# Designing a minibinder against NinB protein

The target is NinB protein: MSERIFRINEQAGLRAAFLAAWNLAGGMIGKAKHGLEIVVRPMKEKRSVAQNRRYHALIRELSAIAWLDGRQYSKEAWHEWAKQEFIGWEDLPNGQRRGISTTTLSIEDFGNYMTQIEQWAASNGWPLMMEHAA

The starting binder is: MSKEELISFMIDGFALRAHWEEYGDIANEEDYEYSKALFNRFKNAGLTKSDDPELYQTYENIEAQIFAYEHP

Computed backbone of the complex, before any changes:
Amino acid sequence: MSERIFRINEQAGLRAAFLAAWNLAGGMIGKAKHGLEIVVRPMKEKRSVAQNRRYHALIRELSAIAWLDGRQYSKEAWHEWAKQEFIGWEDLPNGQRRGISTTTLSIEDFGNYMTQIEQWAASNGWPLMMEHAA
Amino acid sequence: MSKEELISFMIDGFALRAHWEEYGDIANEEDYEYSKALFNRFKNAGLTKSDDPELYQTYENIEAQIFAYEHP
Repeated sequence: MSERIFRINEQAGLRAAFLAAWNLAGGMIGKAKHGLEIVVRPMKEKRSVAQNRRYHALIRELSAIAWLDGRQYSKEAWHEWAKQEFIGWEDLPNGQRRGISTTTLSIEDFGNYMTQIEQWAASNGWPLMMEHAA
Repeated sequence: MSKEELISFMIDGFALRAHWEEYGDIANEEDYEYSKALFNRFKNAGLTKSDDPELYQTYENIEAQIFAYEHP
């Protein structure tokens, strides 16, 4: 059962958002194993579609042009590597690691993160974002 | 692709783009499944950038939003 988010940008949207939440909760309360939780918090800055597109393009390009020790890696592998390298990681059992989610980054920090990937790739001879604009 | 299909894709694509511009991401599993279905319709139709650059950008945006949802 997924979290639902109702965003309120101005006073005029307040009533509609709470009515939608009310109707959703009414349909869920008898079905949720542990009950429901409602959270009201200030809206954080959200990553734009443009930032998500830029990031996906960076990772996709890296997966397409970078050869490391005679092999290429998937978008998913480069994404995980980049998180561990430029954001951070948490330890898992058996010494494995998991990169910290990009969603923990502010809009500004996500932009800096993408720039770090670009700079790193360029220093390794893999210029990104300029070669293969489709 | 028929003219009717292309118009339908444009309408669906603009509706999704407007949703994401307001909310900034795929909001839930329902939006995610709808986005995947729409992405696959575009992919299977063989849409190219030269067919309609604006619609192609919408297609790429859908892909990026799906990636962000799957791989936080």

All structures and binding effects described here, however plausible, are computed predictions rather than measurements.

1. What happens when the binder takes p.Gly24Leu and p.Ala68Lys? Its loop residue Gly24 grazes target Lys46, Arg47 and Asn52, while Ala68 in helix 3 grazes the last two. The mutant ranks far worse than the start, which remains the parent sequence. No reliable binding pose emerges; the larger side chains may crowd the site, or target Arg47 may repel the lysine.

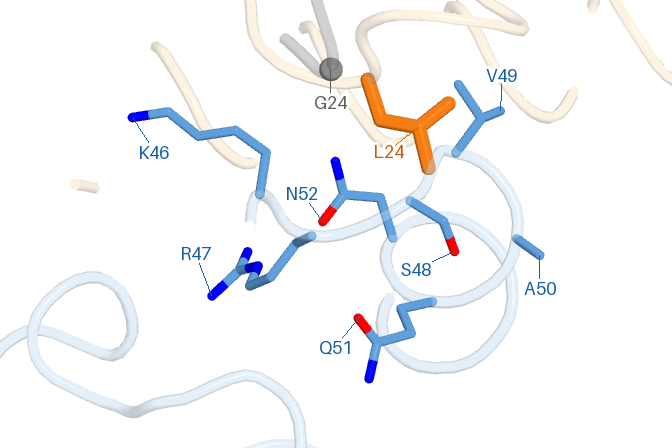
The p.Gly24Leu substitution, laid onto the parent pose, with the old side chain gray, the new orange and target Lys46 to Asn52 blue. Only one of the repeated predictions is pictured each time, with dashes for its possible hydrogen bonds; the text counts only contacts that most of the models share.

2. How does helix 3 respond to p.Glu60Gln and p.Glu63Leu? Binder Glu60 lightly touches target Arg53 and Arg60, while Glu63 rests against target His56 and forms salt bridges with Arg60 and Lys75. Predicted affinity decreases sharply. The binder cannot be placed confidently, perhaps because two negative charges disappear from opposite a basic surface.

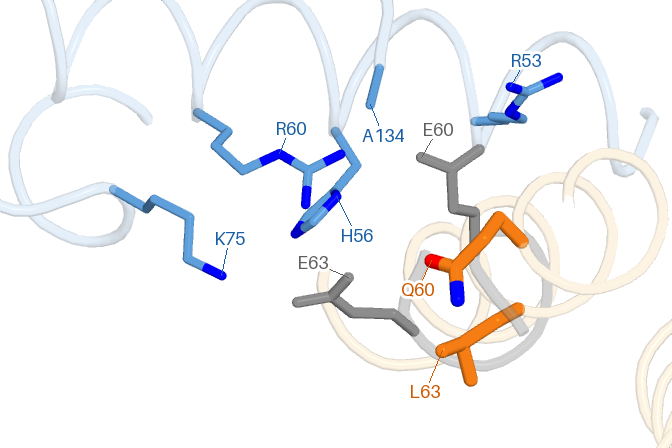
The p.Glu60Gln and p.Glu63Leu substitutions, laid onto the parent pose near target Arg53, His56, Arg60 and Lys75.

3. What about p.Asn61Ser, at a residue touching target Val49, with p.Glu63Asp, which shortens the acid reaching target Arg60 and Lys75? The ranking is essentially unchanged, and the parent sequence stays. Ser61 hydrogen-bonds to target Arg53, while Asp63 keeps the His56 contact but loses its salt bridges. Retained charge and new packing by binder Trp20 and Phe67 may compensate.

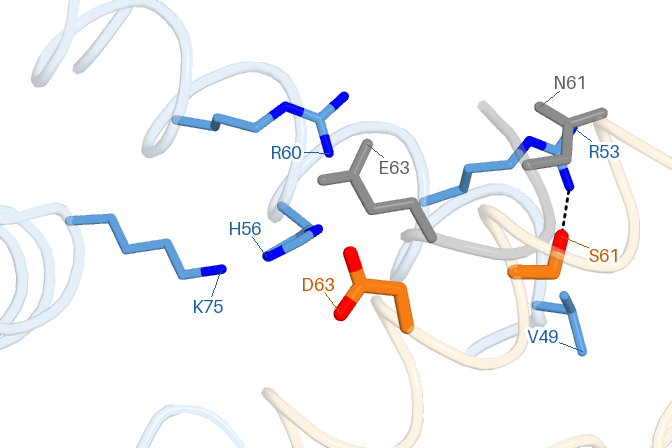
The p.Asn61Ser and p.Glu63Asp substitutions beside target Val49, Arg53, His56, Arg60 and Lys75.

4. What follows from p.Glu63Thr and p.Ala64Leu, replacing that same acid and an alanine nestled against target Asn52, Arg53 and His56? The calculation strongly disfavors the pair. With no dependable pose, lost charge and crowding by leucine are only plausible explanations.

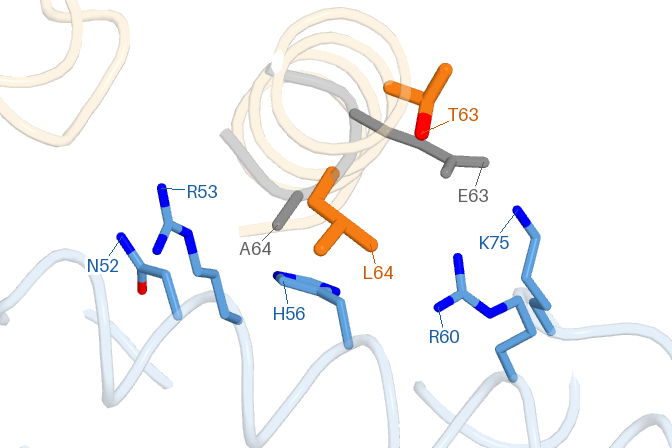
The p.Glu63Thr and p.Ala64Leu substitutions with target Asn52, Arg53, His56, Arg60 and Lys75.

5. How do p.Gln57Glu and p.His71Phe fare? Gln57 in helix 3 lies against target Arg53; the binder's loop residue His71 touches target Glu76 and has a backbone hydrogen bond with His79. Predicted affinity increases, and this mutant becomes the parent sequence. Glu57 forms a salt bridge with target Arg53, while Phe71 keeps the old contacts and adds packing against His79. Either the charge pairing or the ring contact could be responsible.

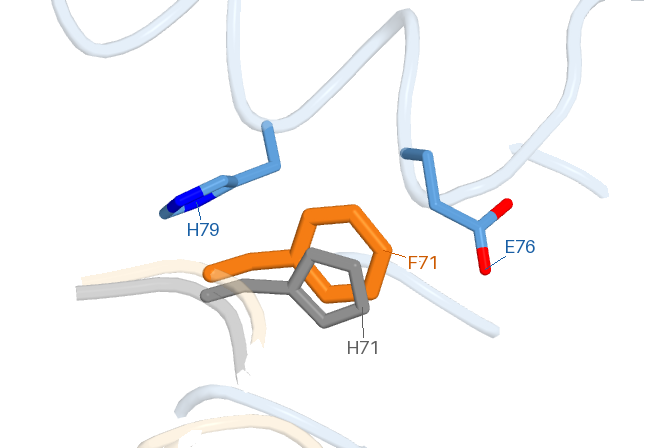
The p.His71Phe substitution beside target Glu76 and His79.

6. What does p.Asn61Ser do alongside p.Ala68Leu? Binder Asn61 now touches target Val49 and hydrogen-bonds to Arg53, and binder Ala68 meets target Asn52. The modelled interface improves, so both substitutions are carried forward. Ser61 preserves the hydrogen bond, and Leu68 reaches target Tyr55 as well as Asn52. Nonpolar packing against the tyrosine ring is a likely contributor, though its effect is not isolated.

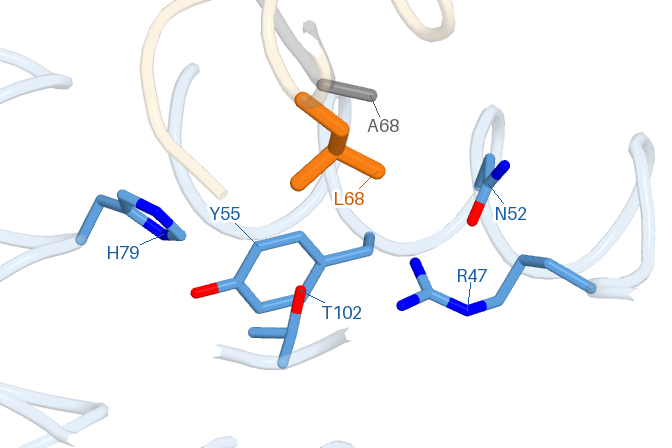
The p.Ala68Leu substitution among target Arg47, Asn52, Tyr55, His79 and Thr102.

7. Do the aromatic rings of p.Ser61Trp and p.Glu63Tyr suit positions that bond to target Arg53 and to target Arg60 and Lys75, respectively? The mutant ranks worse. Trp61 lies against target Val49 and Arg53, while Tyr63 stays on target His56 and hydrogen-bonds to Lys75. These contacts apparently fail to repay the loss of the serine's hydrogen bond and the glutamate's charge.

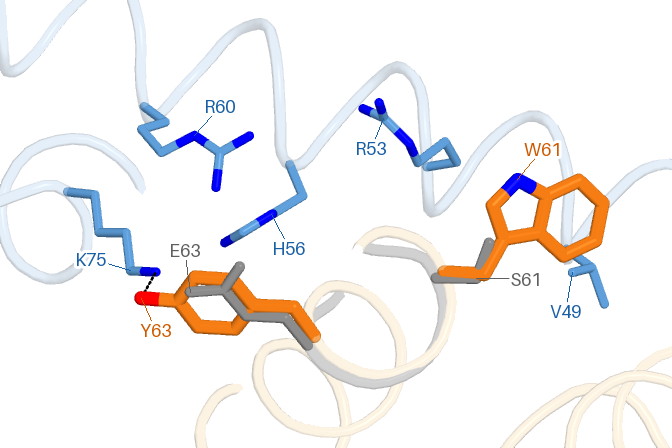
The p.Ser61Trp and p.Glu63Tyr substitutions near target Val49, Arg53, His56 and Lys75, with the old binder laid onto the new pose.

8. What comes of p.Arg17Leu and p.Phe42Met? Arg17 in helix 1 sits close to target Arg53, whereas Phe42 in helix 2 has no lasting target contact. The pair is predicted to improve binding and enters the parent sequence. Leu17 settles against target Val49, while Met42 stays out of contact. Trading repulsion between positive charges for hydrophobic packing seems the likelier cause, although Met42 may contribute indirectly.

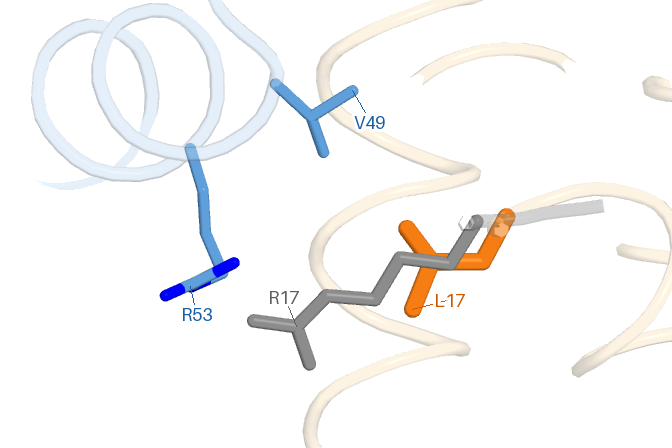
The p.Arg17Leu substitution beside target Val49 and Arg53.

9. Where do p.Glu21Thr and p.Leu68Asn lead? Glu21 in helix 1 leans on target Val49, and Leu68 on target Asn52 and Tyr55. The modelled interface deteriorates severely. Thr21 only brushes the valine, and Asn68 exchanges the leucine's packing for a hydrogen bond to target Arg47. Binder Asp25 also loses its salt bridge to that arginine, so several losses probably add up.

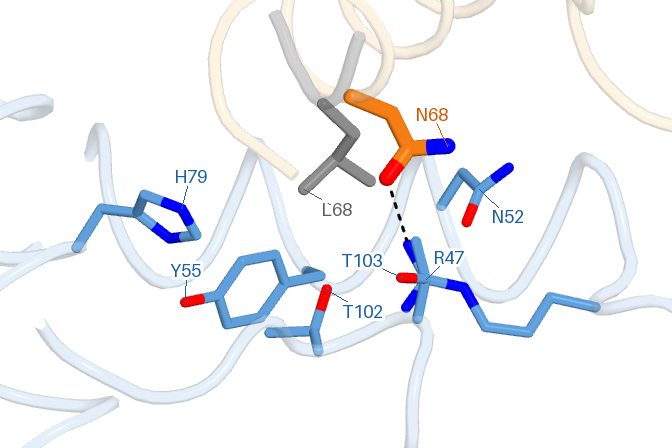
The p.Leu68Asn substitution among target Arg47, Asn52, Tyr55 and His79.

10. Does anything shift with p.Thr48Lys in a loop and p.Glu54Asp in helix 3, where neither residue consistently meets the target? Predicted affinity holds about level, and neither substitution is kept. The new residues also stay off the interface, which probably explains the result.

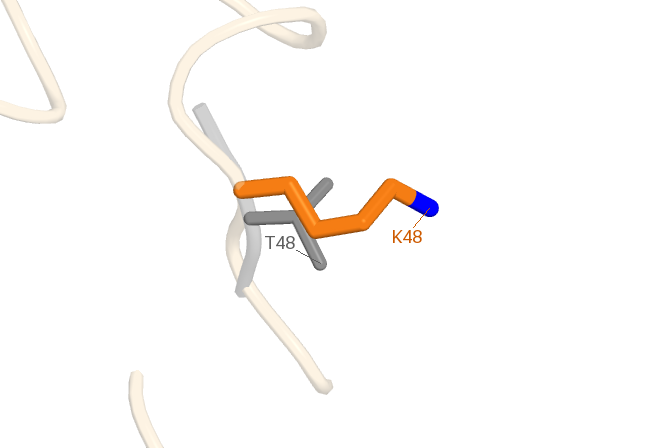
The p.Thr48Lys substitution, with no target residue near enough to draw.

11. What if p.Gln65Leu and p.Leu68Ser move the leucine along helix 3? Gln65 hydrogen-bonds to target Asn52, and Leu68 covers target Asn52 and Tyr55. This combination is predicted to impair binding. Leu65 touches the asparagine without bonding to it, and Ser68 hydrogen-bonds to target Arg47. The relocated leucine does not reach Tyr55, which may account for part of the cost.

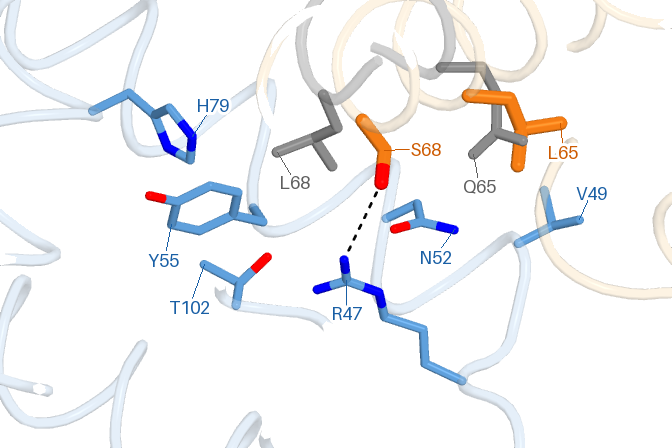
The p.Gln65Leu and p.Leu68Ser substitutions near target Arg47, Val49, Asn52 and Tyr55.

12. How do p.Leu17Ala and p.Glu21Ser compare with the longer helix 1 residues that flank target Val49? Predicted affinity decreases. Neither small side chain maintains a target contact, suggesting that this helix needs enough reach to cover the valine. Even glutamate can supply such packing through the carbon portion of its side chain.

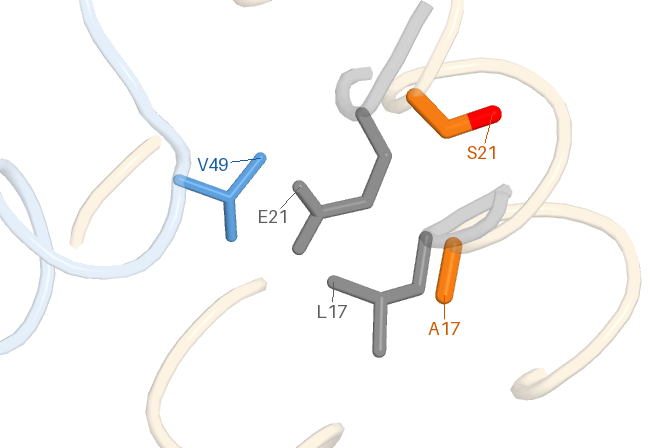
The p.Leu17Ala and p.Glu21Ser substitutions beside target Val49.

13. What is the effect of p.Ala64Asn and p.Gln65Thr? Ala64 fits against target Asn52 and His56, and Gln65 hydrogen-bonds to target Asn52. The mutant falls far below the parent sequence in rank. Asn64 gains a hydrogen bond to target His56, but Thr65 scarcely reaches Asn52, and binder Asp25 loses target Arg47. Extra bulk at position 64 may disturb the fit, compounding the lost glutamine bond.

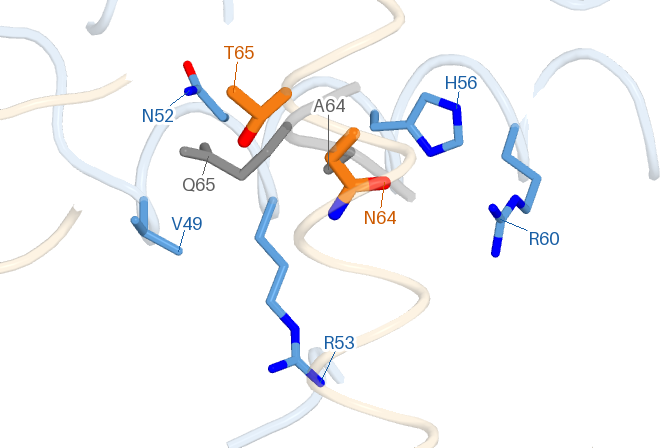
The p.Ala64Asn and p.Gln65Thr substitutions near target Asn52, Arg53 and His56.

14. How does the calculation judge p.Glu22Arg and p.Asn28Val? Glu22 in helix 1 skims target Arg7 and Lys46, and Asn28 in the following loop skims target Ser2. It shows no clear preference, so the parent sequence stands. Arg22 remains in faint contact with target Lys46, and Val28 meets target Glu3. Both positions seem peripheral enough to tolerate different chemistry.

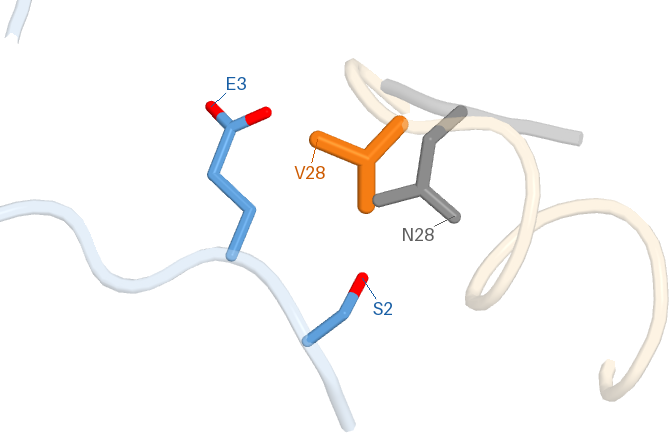
The p.Asn28Val substitution beside target Ser2 and Glu3.

15. What results when p.Glu57Gln and p.Gln65Glu relocate a negative charge? Glu57 has a salt bridge with target Arg53, and Gln65 a hydrogen bond with target Asn52. The mutant ranks about the same and is not retained. Gln57 still touches the arginine without the bridge, while Glu65 both bonds to and rests against the asparagine. Small gains and losses may cancel.

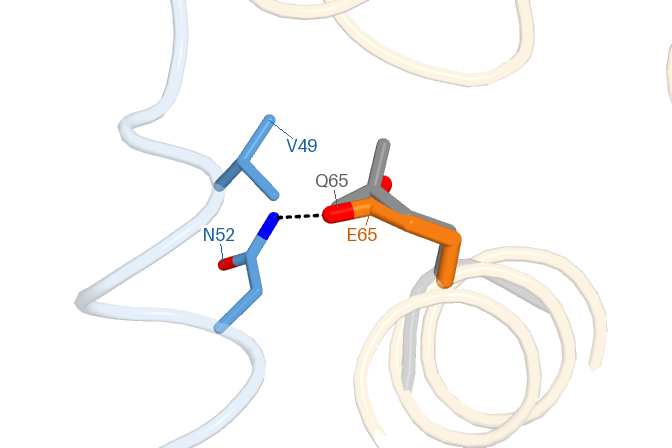
The p.Gln65Glu substitution beside target Val49 and Asn52.

16. Which way does the ranking go with p.Ser61Asp and p.Leu68Met, replacing the serine bonded to target Arg53 and the leucine on target Asn52 and Tyr55? The mutant ranks worse. Yet Asp61 forms a salt bridge with target Arg53 and touches Val49, while Met68 keeps the leucine's partners and adds target Thr102. These contacts do not explain the decline, though binder Asp25 and Glu60 lose some packing elsewhere.

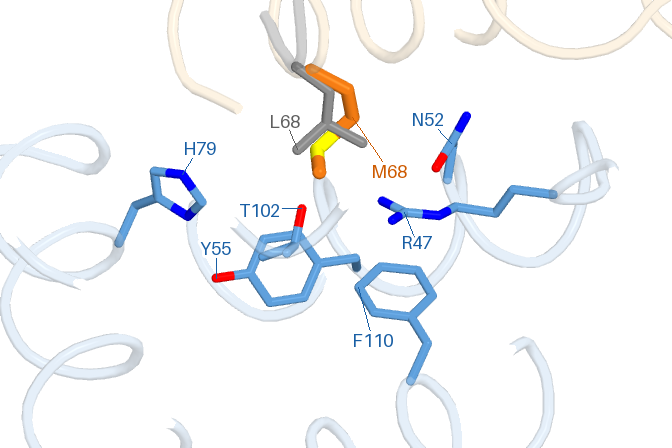
The p.Leu68Met substitution among target Asn52, Tyr55, Thr102 and Phe110.

17. What do p.Ser61Tyr and p.Phe67Arg bring? Ser61 bonds to target Arg53, and the Phe67 ring on helix 3 sits among target His56, Lys75, Glu76 and His79. Predicted affinity decreases steeply. Tyr61 spreads over target Val49, Asn52 and Arg53, while Arg67 has only a salt bridge to target Glu76. Losing the ring's packing is probably costly, but binder Glu57 also loses its salt bridge, and the tyrosine may share the blame.

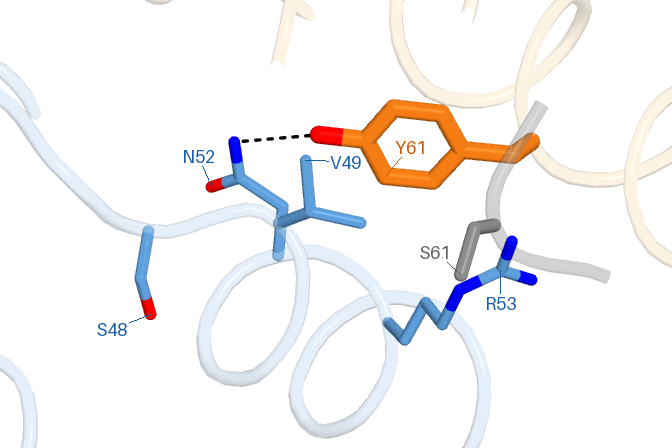
The p.Ser61Tyr substitution beside target Ser48, Val49, Asn52 and Arg53.

18. How do two amides, p.Ser61Gln and p.Ala64Asn, perform where serine bonds to target Arg53 and alanine meets target Asn52 and His56? They are heavily disfavored by the calculation. Gln61 hydrogen-bonds to target Arg53 and the Val49 backbone, and Asn64 to target His56. Binder Asp25, Glu57 and Glu60 all lose packing, however, suggesting that larger residues here compromise the surrounding fit.

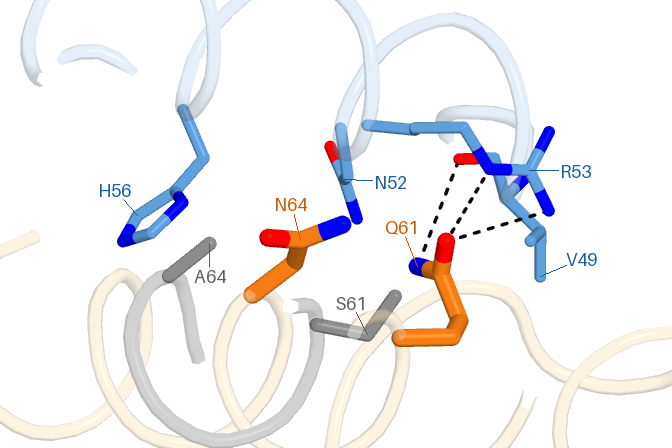
The p.Ser61Gln and p.Ala64Asn substitutions near target Val49, Asn52, Arg53 and His56.

19. What happens with p.Asp31Glu and p.Phe71Trp? Asp31 in helix 2 has no persistent target contact, while Phe71 touches target Glu76 and shares a backbone hydrogen bond with His79. The mutant ranks better, and both substitutions are kept. Trp71 retains those contacts, Glu31 stays off the target, and binder Glu30 gains a hydrogen bond to target Ser2. That bond or the broader ring may help, but the contacts leave the cause unsettled.

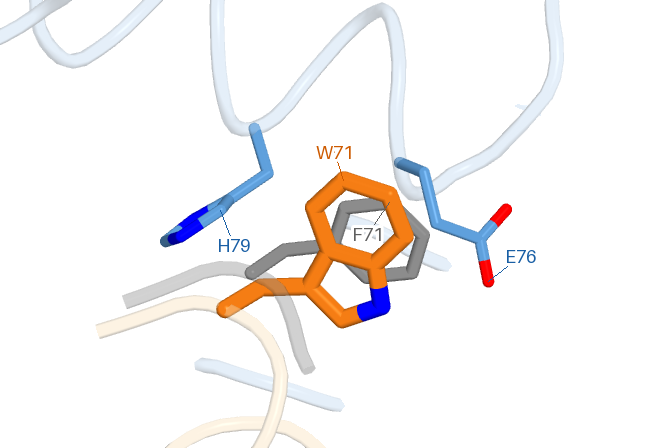
The p.Phe71Trp substitution beside target Glu76 and His79.

The best design overall, mutant 19, ranks far above the start and has a confidently predicted interface: MSKEELISFMIDGFALLAHWEEYGDIANEEEYEYSKALFNRMKNAGLTKSDDPELYETYESIEAQIFLYEWP

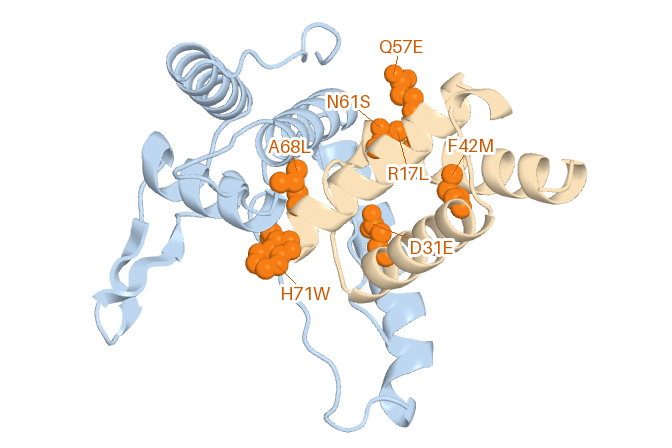
The final complex, with the target pale blue, the binder pale orange and side chains that differ from the start as orange spheres.

The predictions favor an interface carried by binder helix 3. Acidic residues face the target's basic patch: Glu63 pairs with Arg60 and Lys75, and Glu57 with Arg53, although mutants containing Asp63 or Gln57 hold their rank. Small residues suit binder positions 61 and 64, with serine bonding to target Arg53 and alanine fitting against His56. Position 65 suits a hydrogen-bond partner for target Asn52. Binder Phe67 supplies a ring among target His56, Lys75, Glu76 and His79, and binder Leu68 supplies nonpolar contact with target Tyr55.

Around this core, the calculation favors a large aromatic residue at binder position 71, binder Leu17 and Glu21 covering target Val49, and binder Asp25 paired with target Arg47. It disfavors mutants that remove the charge at 63, enlarge Ser61 or Ala64, replace Phe67 or Leu68, or shorten 17 and 21, and a positive charge at 17 also appears best avoided. Because substitutions come in pairs, these preferences remain inferences, but they suggest that an added hydrogen bond or salt bridge seldom makes up for disturbed packing.